Molecular recognition at the surface of a TIM barrel protein

The target is a xylose isomerase-like TIM barrel domain-containing protein from a Clostridia bacterium. Its helices, strands and loops mix hydrocarbon with charge, which poses a chemical problem: a partner gains by covering nonpolar surface, but must compensate the polar groups it strips of water. The binder here is a 69-residue miniprotein. All structures and effects on binding are a prediction model's estimates, presumably reasonable but never measured.

Target sequence: MSYEDQRKSVIDTLSEASKIVENAGITLILEPLNSLVNIAHKGHKGCFLNSAREGAKIIREINHKSIQLLFDIYHMQIMEGNVLSTIENNIDIISHIEGAGVPGRHELWMGELNYSNIIKRINELGYKEYFGLEYLPTVDSEKSLEMTKELLSC

Starting binder, for which the model finds no reliable placement: QKSEEFRKEILEAIKKKAKKIKDIDDPKSTSIDIDGLGLHFRSKKEIPKKIKSSGDFKIDAYMKRKIKR

This is the structural model for those sequences.
């Protein structure tokens, strides 16, 4: 099945699904995933949707309030980079942001991303939805989380 | 044909999940991975704040599951 055929099938199916879940008070959240890291819990080789740019186009073509974008910074830094610009350009359809360090999928202060600056910018944009944490702690899990909460409070 | 199988799988999973979503501590409640499509279900239930906010444009974040080792 060609990419264009798969893409059309996804749009048609999610358009129908969006109408169904709206009546149940449910929102569908589409998460582009990285397809480059071939390590368990850090990558999703063979995934169809591995680009937030493409995910946003699909969501906008569907044009339904019950389908939104989950922007996982860890995955999209690996696949696309340009994270802040992508968030800014799509803030209207993003209803969930996730974060972890890149590389390694560890704590937010580890790796190449400046999460203090990212969180500050997200706040400036008026983002009031969820910021999720999905990462591999490098120290005691409770201590790691406490330090993460302090960073997110800035 | 494969498109119709994909459609049936997604719609059937949605009907099942919609019947089970009642009380969730996690705003990203459940997920489906069909043909490499990461799809999650968000309940309309409001989740209590887990991180203190400064009261301006700070993120009202939730704490999510630890990644299994």
């Amino acid at each position: 099945m060609s990419y264009e055929d798969q893409r059309k099938s996804v749009i048609d199916t999610l358009s129908e699904a969006s109408k169904i879940v709206e009546n149940a008070g449910i929102t569908l959240i589409l998460e582009p995933l990285n397809s480059l890291v071939n390590i368990a819990h850090k990558g999703h080789k063979g995934c169809f949707l591995n680009s937030a740019r493409e995910g946003a186009k699909i969501i906008r073509e569907i044009n339904h309030k019950s389908i939104q974008l989950l922007f996982d910074i860890y995955h999209m830094q690996i696949m696309e980079g340009n994270v802040l610009s992508t968030i800014e350009n799509n803030i209207d359809i993003i209803s969930h942001i996730e974060g972890a360090g890149v590389p390694g999928r560890h704590e937010l202060w580890m790796g190449e991303l400046n999460y203090s600056n990212i969180i500050k910018r997200i706040n400036e944009l008026g983002y009031k939805e969820y910021f999720g944490l999905e990462y591999l702690p490098t120290v005691d899990s409770e201590k790691s989380l406490e330090m993460t909460k302090e960073l997110l409070s800035c | 044909q494969k498109s119709e199988e994909f459609r049936k799988e997604i719609l059937e999973a949605i009907k099942k999940k919609a019947k089970k979503i009642k009380d969730i501590d996690d705003p990203k409640s459940t997920s489906i991975d069909i043909d490499g499509l990461g799809l999650h279900f968000r309940s309309k239930k409001e989740i209590p704040k887990k991180i203190k906010s400064s009261g301006d444009f700070k993120i009202d974040a939730y704490m999510k599951r630890k990644i299994k080792r």

Variant 1. R7L with D35R performs about level with the starting binder in silico. A charge in the binder's first helix gives way to hydrocarbon, and a loop charge is reversed. The binding mode remains uncertain, so contacts explain nothing, and the start stays as the working design.

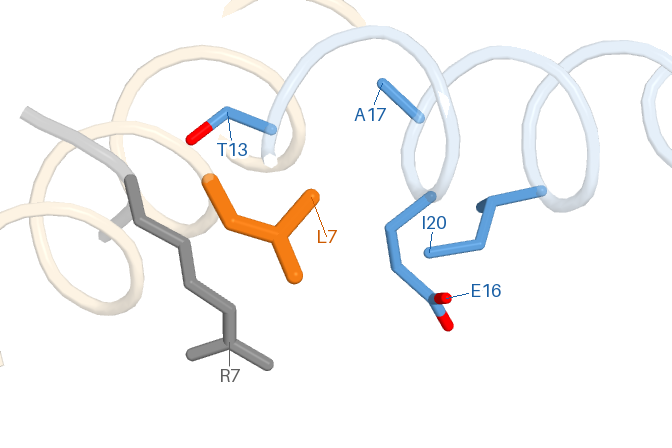
R7L near target Thr13, Glu16, Ala17 and Ile20, with the old side chain gray, the new one orange and target residues blue. Each close-up shows one of several predicted models, with close polar atoms joined by dashes; the text counts only contacts that most of the models share.

Variant 2. L39G with K68G underperforms in silico and is discarded. Glycines in the binder's second strand and terminal loop remove side chains and add flexibility. That could weaken the strand, but without a dependable placement this is conjecture.

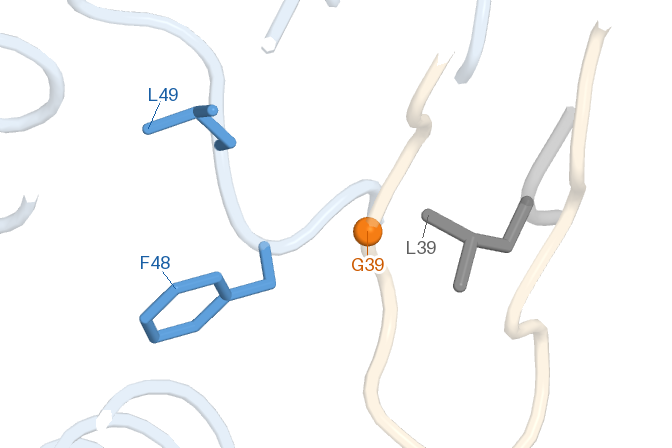
L39G near target Phe48 and Leu49, with the old binder laid onto the new pose.

Variant 3. R42L with S43N makes little difference in silico and is not kept. The binder's second strand trades a cation for hydrocarbon and a hydroxyl for an amide. Neither sequence docks convincingly, so little is learned about these positions.

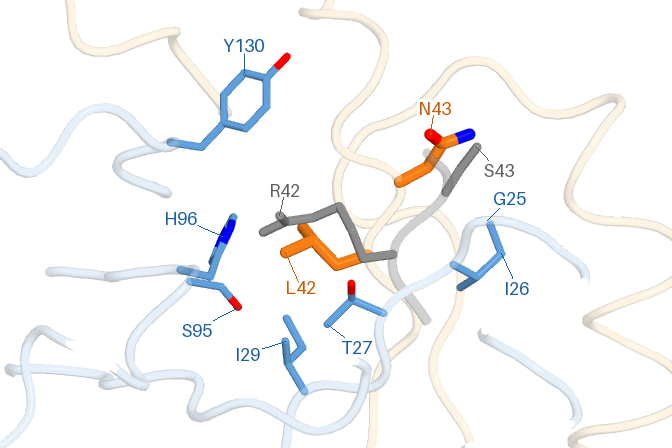
R42L and S43N near target Thr27, Ile29, His96 and Tyr130.

Variant 4. I10L with K45R roughly matches the working design in silico, leaving it in place. Both mutations are conservative, one reshaping a hydrophobe in the binder's first helix, the other preserving a loop charge. The binder's position is still unresolved.

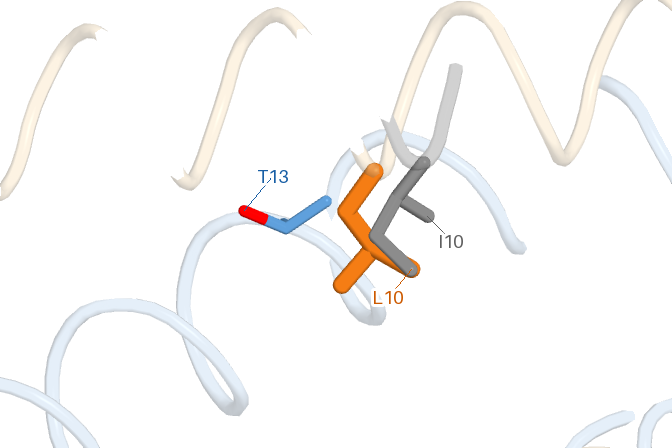
I10L beside target Thr13.

Variant 5. S29Q with G38S outperforms the start in silico and becomes the working design. A defined complex now emerges. Ser38, in the binder's second strand, forms a backbone hydrogen bond with target Glu31 and rests against target Leu33, while Gln29, in a binder loop, makes no lasting contact. Serine may hold a strand conformation better than glycine, although the two mutations cannot be separated.

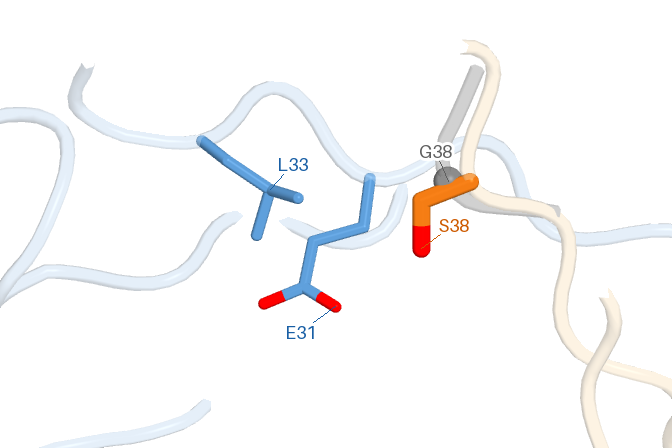
G38S beside target Glu31 and Leu33.

Variant 6. G36L with P48K underperforms in silico and is dropped. In the working design's loops, Gly36 forms a backbone hydrogen bond with target Phe48, and Pro48 lies against target Tyr130. After mutation the placement becomes uncertain again. Glycine permits unusual turns and proline restricts them, so either replacement could disturb the loop geometry.

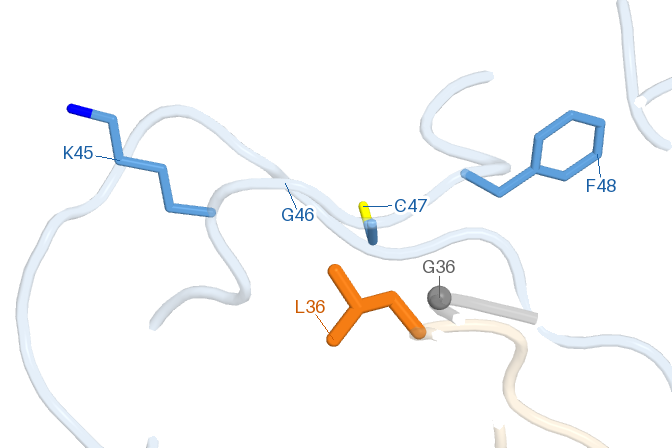
G36L near target Lys45, Gly46, Cys47 and Phe48.

Variant 7. With F6M and R65E, performance in silico is essentially unchanged, and neither is retained. The binder's helical Phe6 covers target Ser9 and Val10, whereas methionine reaches target Met1 instead. Binder Arg65 only grazes target Ser153, and glutamate finds no regular partner. One nonpolar contact seemingly substitutes for another.

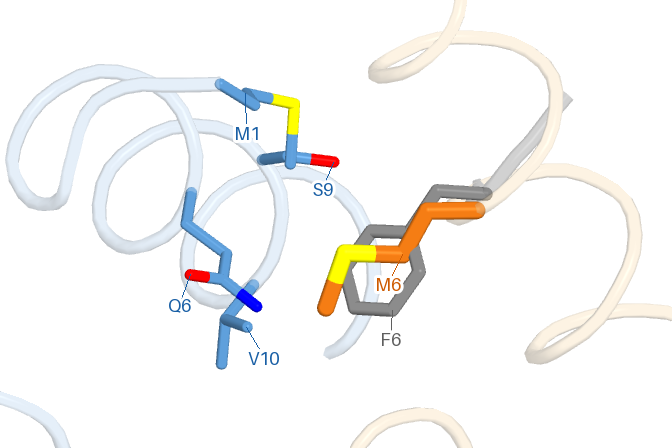
F6M among target Met1, Gln6, Ser9 and Val10.

Variant 8. A18I with D60V outperforms the working design in silico and replaces it. In the binder's first helix, Ala18 only brushes target Ile26, while isoleucine settles against target Val21. In the third strand, Asp60 has no steady partner, but valine contacts target Tyr130 and forms backbone hydrogen bonds with target Phe131 and Leu133. Valine's preference for strands plausibly helps this pairing. The pose also shifts: binder Pro27 meets target Tyr130, binder Lys28 gains salt bridges to target Glu98 and Glu134, and binder Lys15 leaves target Ile20. Neither mutation can claim sole credit.

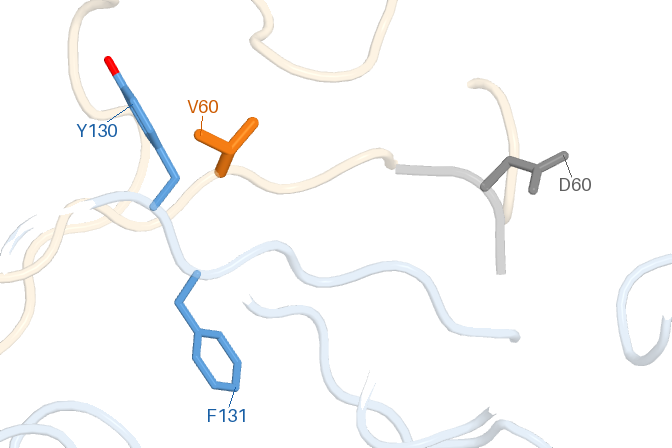
D60V beside target Tyr130 and Phe131, with the old binder laid onto the new pose.

Variant 9. R7K with R42N underperforms in silico and is set aside. Binder Lys7 keeps arginine's contacts with target Thr13 and Glu16 and adds a salt bridge to target Asp12. In the binder's second strand, Asn42 preserves the contacts with target Thr27 and Ile29. It loses arginine's packing against target Tyr130, hydrogen bonds to target His96 and the Ser95 backbone, and salt bridge to target Glu129. The shorter, neutral side chain is the likelier liability, though the mutations are not tested apart.

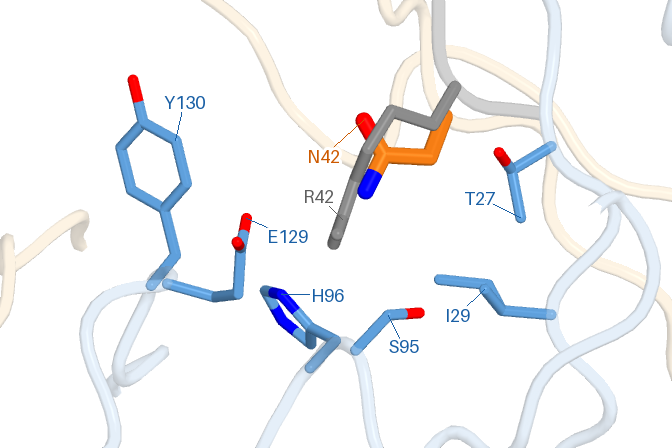
R42N among target Thr27, Ile29, Ser95, His96, Glu129 and Tyr130.

Variant 10. I21V with M63L outperforms in silico, and both loop mutations enter the working design. Binder Val21 contacts target Ile26 just as isoleucine does. Binder Leu63 retains methionine's contact with target Leu145 and exchanges target Ser141 for Tyr135. A branched hydrophobe may fit this patch better, but binder Phe6 and Ile18 also gain contacts, with target Gln6 and Ile26 respectively, so the benefit may be distributed.

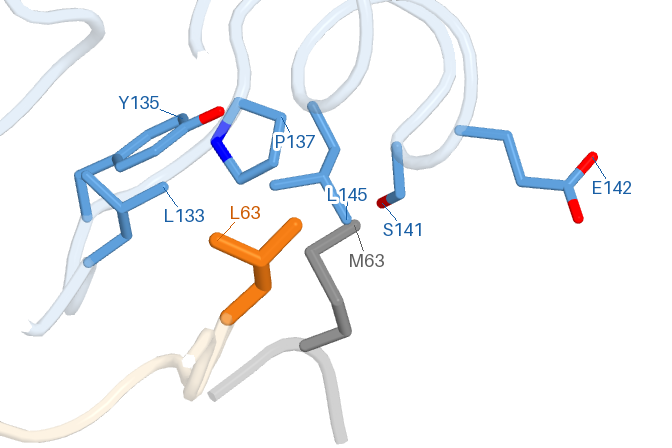
M63L near target Tyr135, Ser141 and Leu145.

Variant 11. P27N with F41L underperforms in silico, so the working design stands. The ring of Pro27, in a binder loop, lies against target His96 and Tyr130, and asparagine holds neither. In the binder's second strand, Leu41 still reaches target Ile26 and Leu28, as phenylalanine does. Losing proline's rigid, nonpolar surface is a plausible cause, although the smaller leucine may contribute.

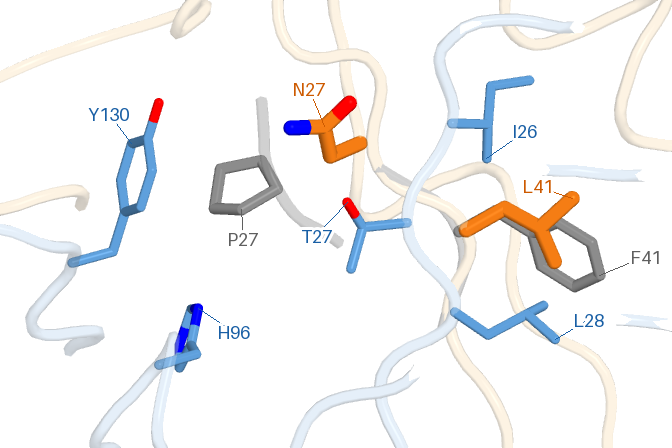
F41L and P27N near target Ile26, Leu28, His96 and Tyr130.

Variant 12. D33N with I59F comes out about even in silico and is not adopted. Position 33, in the binder's first strand, only skims target Leu33 as either acid or amide. In the third strand, Phe59 keeps isoleucine's contacts with target Leu133 and Leu152 and extends to target Ile119 and Phe131. The broader coverage brings no net gain, perhaps because binder Lys64 now approaches the like charge of target Arg105.

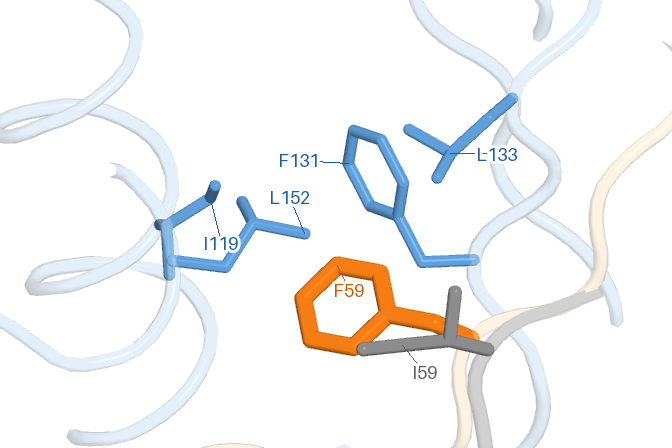
I59F among target Ile119, Phe131, Leu133 and Leu152.

Variant 13. L11F with K66L outperforms the working design in silico and is carried forward. Leu11, in the binder's first helix, contacts only target Ala17, whereas phenylalanine spreads across Thr13, Glu16, Ala17 and Ile20 of the target helix. Binder loop position 66 has no consistent contact before or after. The broad aromatic face is the more evident explanation, though an indirect effect of Leu66 remains possible.

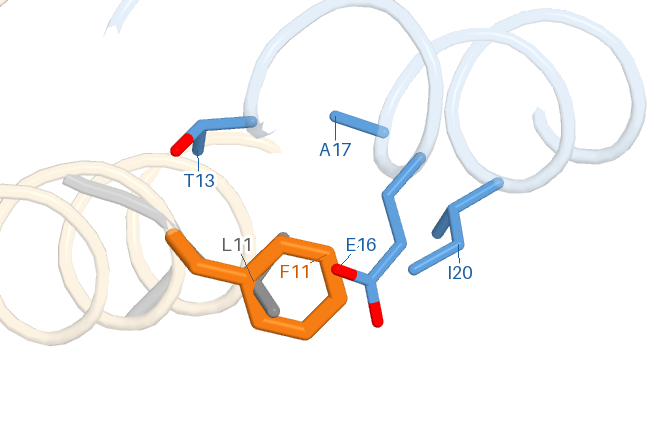
L11F beside target Thr13, Glu16, Ala17 and Ile20.

Variant 14. R7K with I10V underperforms in silico and is discarded. Along the binder's first helix, Arg7 leans on target Ser9, while lysine moves to target Thr13 and forms a salt bridge with target Glu16. Binder Val10 still touches target Thr13, with less bulk than isoleucine, and binder Phe6 loses target Met1 and Gln6. The new ion pair apparently fails to offset looser packing.

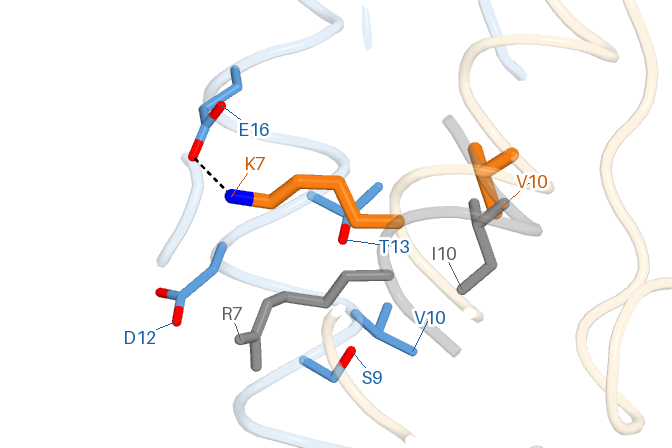
R7K and I10V near target Ser9, Asp12, Thr13 and Glu16.

Variant 15. R7K with H40T underperforms in silico and is not kept. Binder Lys7 stays against target Ser9 and adds a salt bridge to target Asp12. In the binder's second strand, Thr40 maintains backbone pairing with target Ile29 but lacks histidine's hydrogen bond to target Glu31 and contact with target Leu70. Threonine is probably too short to reach them, although Lys7 may share the blame.

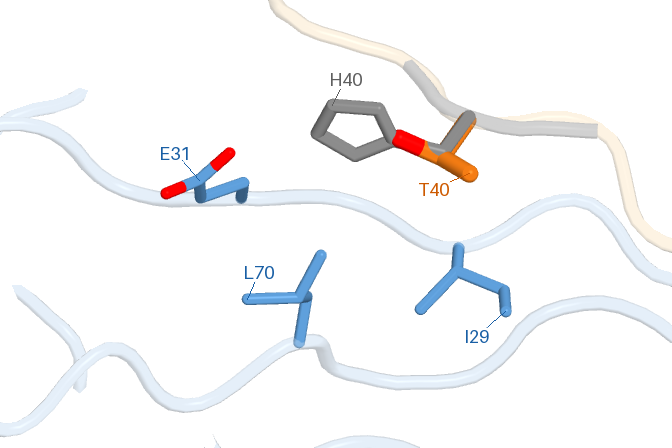
H40T beside target Ile29, Glu31 and Leu70.

Variant 16. S3K with V60I underperforms in silico, leaving the working design unchanged. Ser3, early in the binder's first helix, has only glancing contacts. Lysine there lies against target Met1 and forms a salt bridge with target Asp5, while binder Lys2 loses its contact with that methionine. Binder Ile60 keeps the backbone bonds to target Phe131 and Leu133 but loses valine's contact with target Tyr130, suggesting that the longer branch may fit poorly.

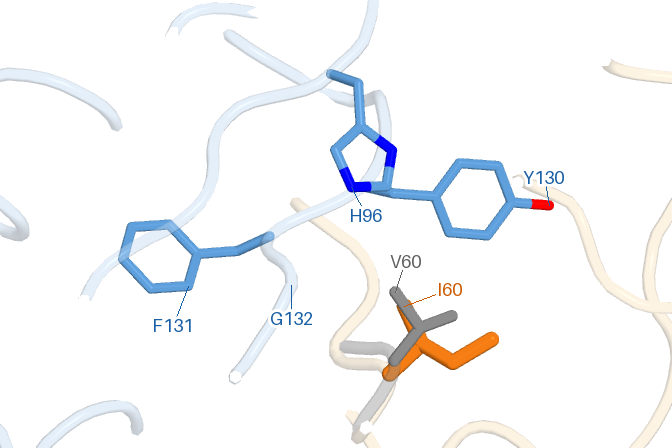
V60I near target His96, Tyr130, Phe131 and Gly132.

Variant 17. H40T with I59F underperforms by a wide margin in silico and is dropped. Binder Thr40 again loses target Glu31 and Leu70. This time binder Phe59 holds no stable contact, forfeiting isoleucine's hold on target Leu133 and Leu152, and binder Asp25 separates from target Tyr130. Since phenylalanine is tolerated in variant 12, its effect seems to depend on context, and weakening both strands together may explain the large decline.

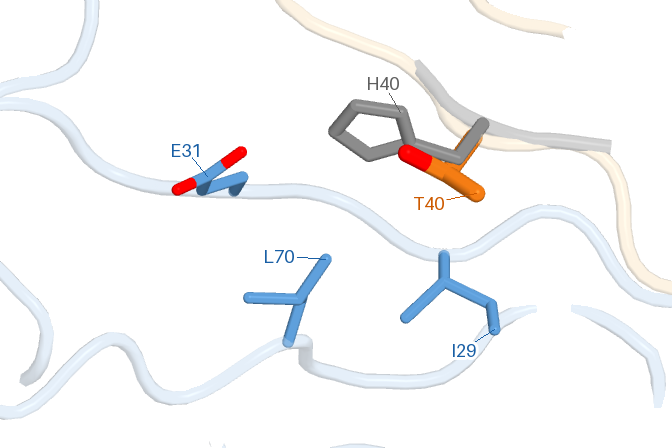
H40T with target Ile29, Glu31 and Leu70.

The best design overall is variant 13, which carries L11F, A18I, I21V, S29Q, G38S, D60V, M63L and K66L. It far outperforms the start in silico, with a confidently predicted interface.

Final binder: QKSEEFRKEIFEAIKKKIKKVKDIDDPKQTSIDIDGLSLHFRSKKEIPKKIKSSGDFKIVAYLKRLIKR

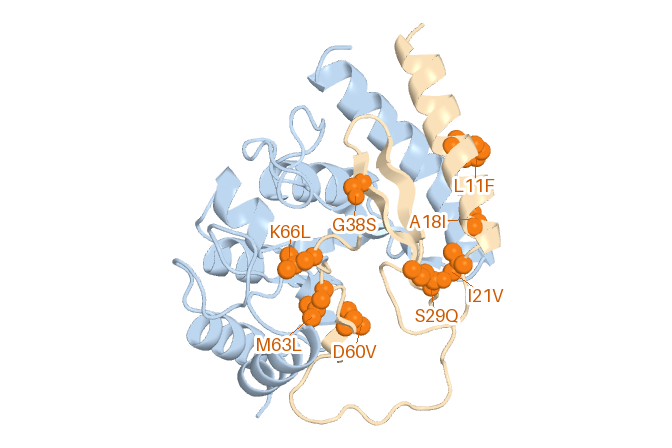
The final complex, with the target pale blue, the binder pale orange and side chains that differ from the start as orange spheres.

The predictions favor a binder that pairs its backbone with two target strands. Binder Ser38, His40 and Arg42 run along target Glu31, Ile29 and Thr27, while binder Lys58, Val60 and Tyr62 follow target Glu129 to Leu133. Strand-compatible residues suit these segments, with compact valine at 60 and aliphatic isoleucine at 59.

Nonpolar contacts support this pairing. Binder Phe6, Ile10, Phe11 and Ile18 cover the target's first helix, with a broad aromatic preferred at 11. Binder Pro27 meets target His96 and Tyr130, Phe57 covers the patch around target Ile119, and Leu63 meets target Tyr135. Polar side chains appear to need reach: binder His40 for target Glu31, Arg42 for target Glu129, and Lys28 for target Glu98 and Glu134.

The predictions discourage shortening binder residues 40 and 42, introducing glycine at 39, replacing Gly36 and Pro48 together, and trading packing for lysine salt bridges along the first helix. Because every variant combines mutations, these single-position preferences remain inferences.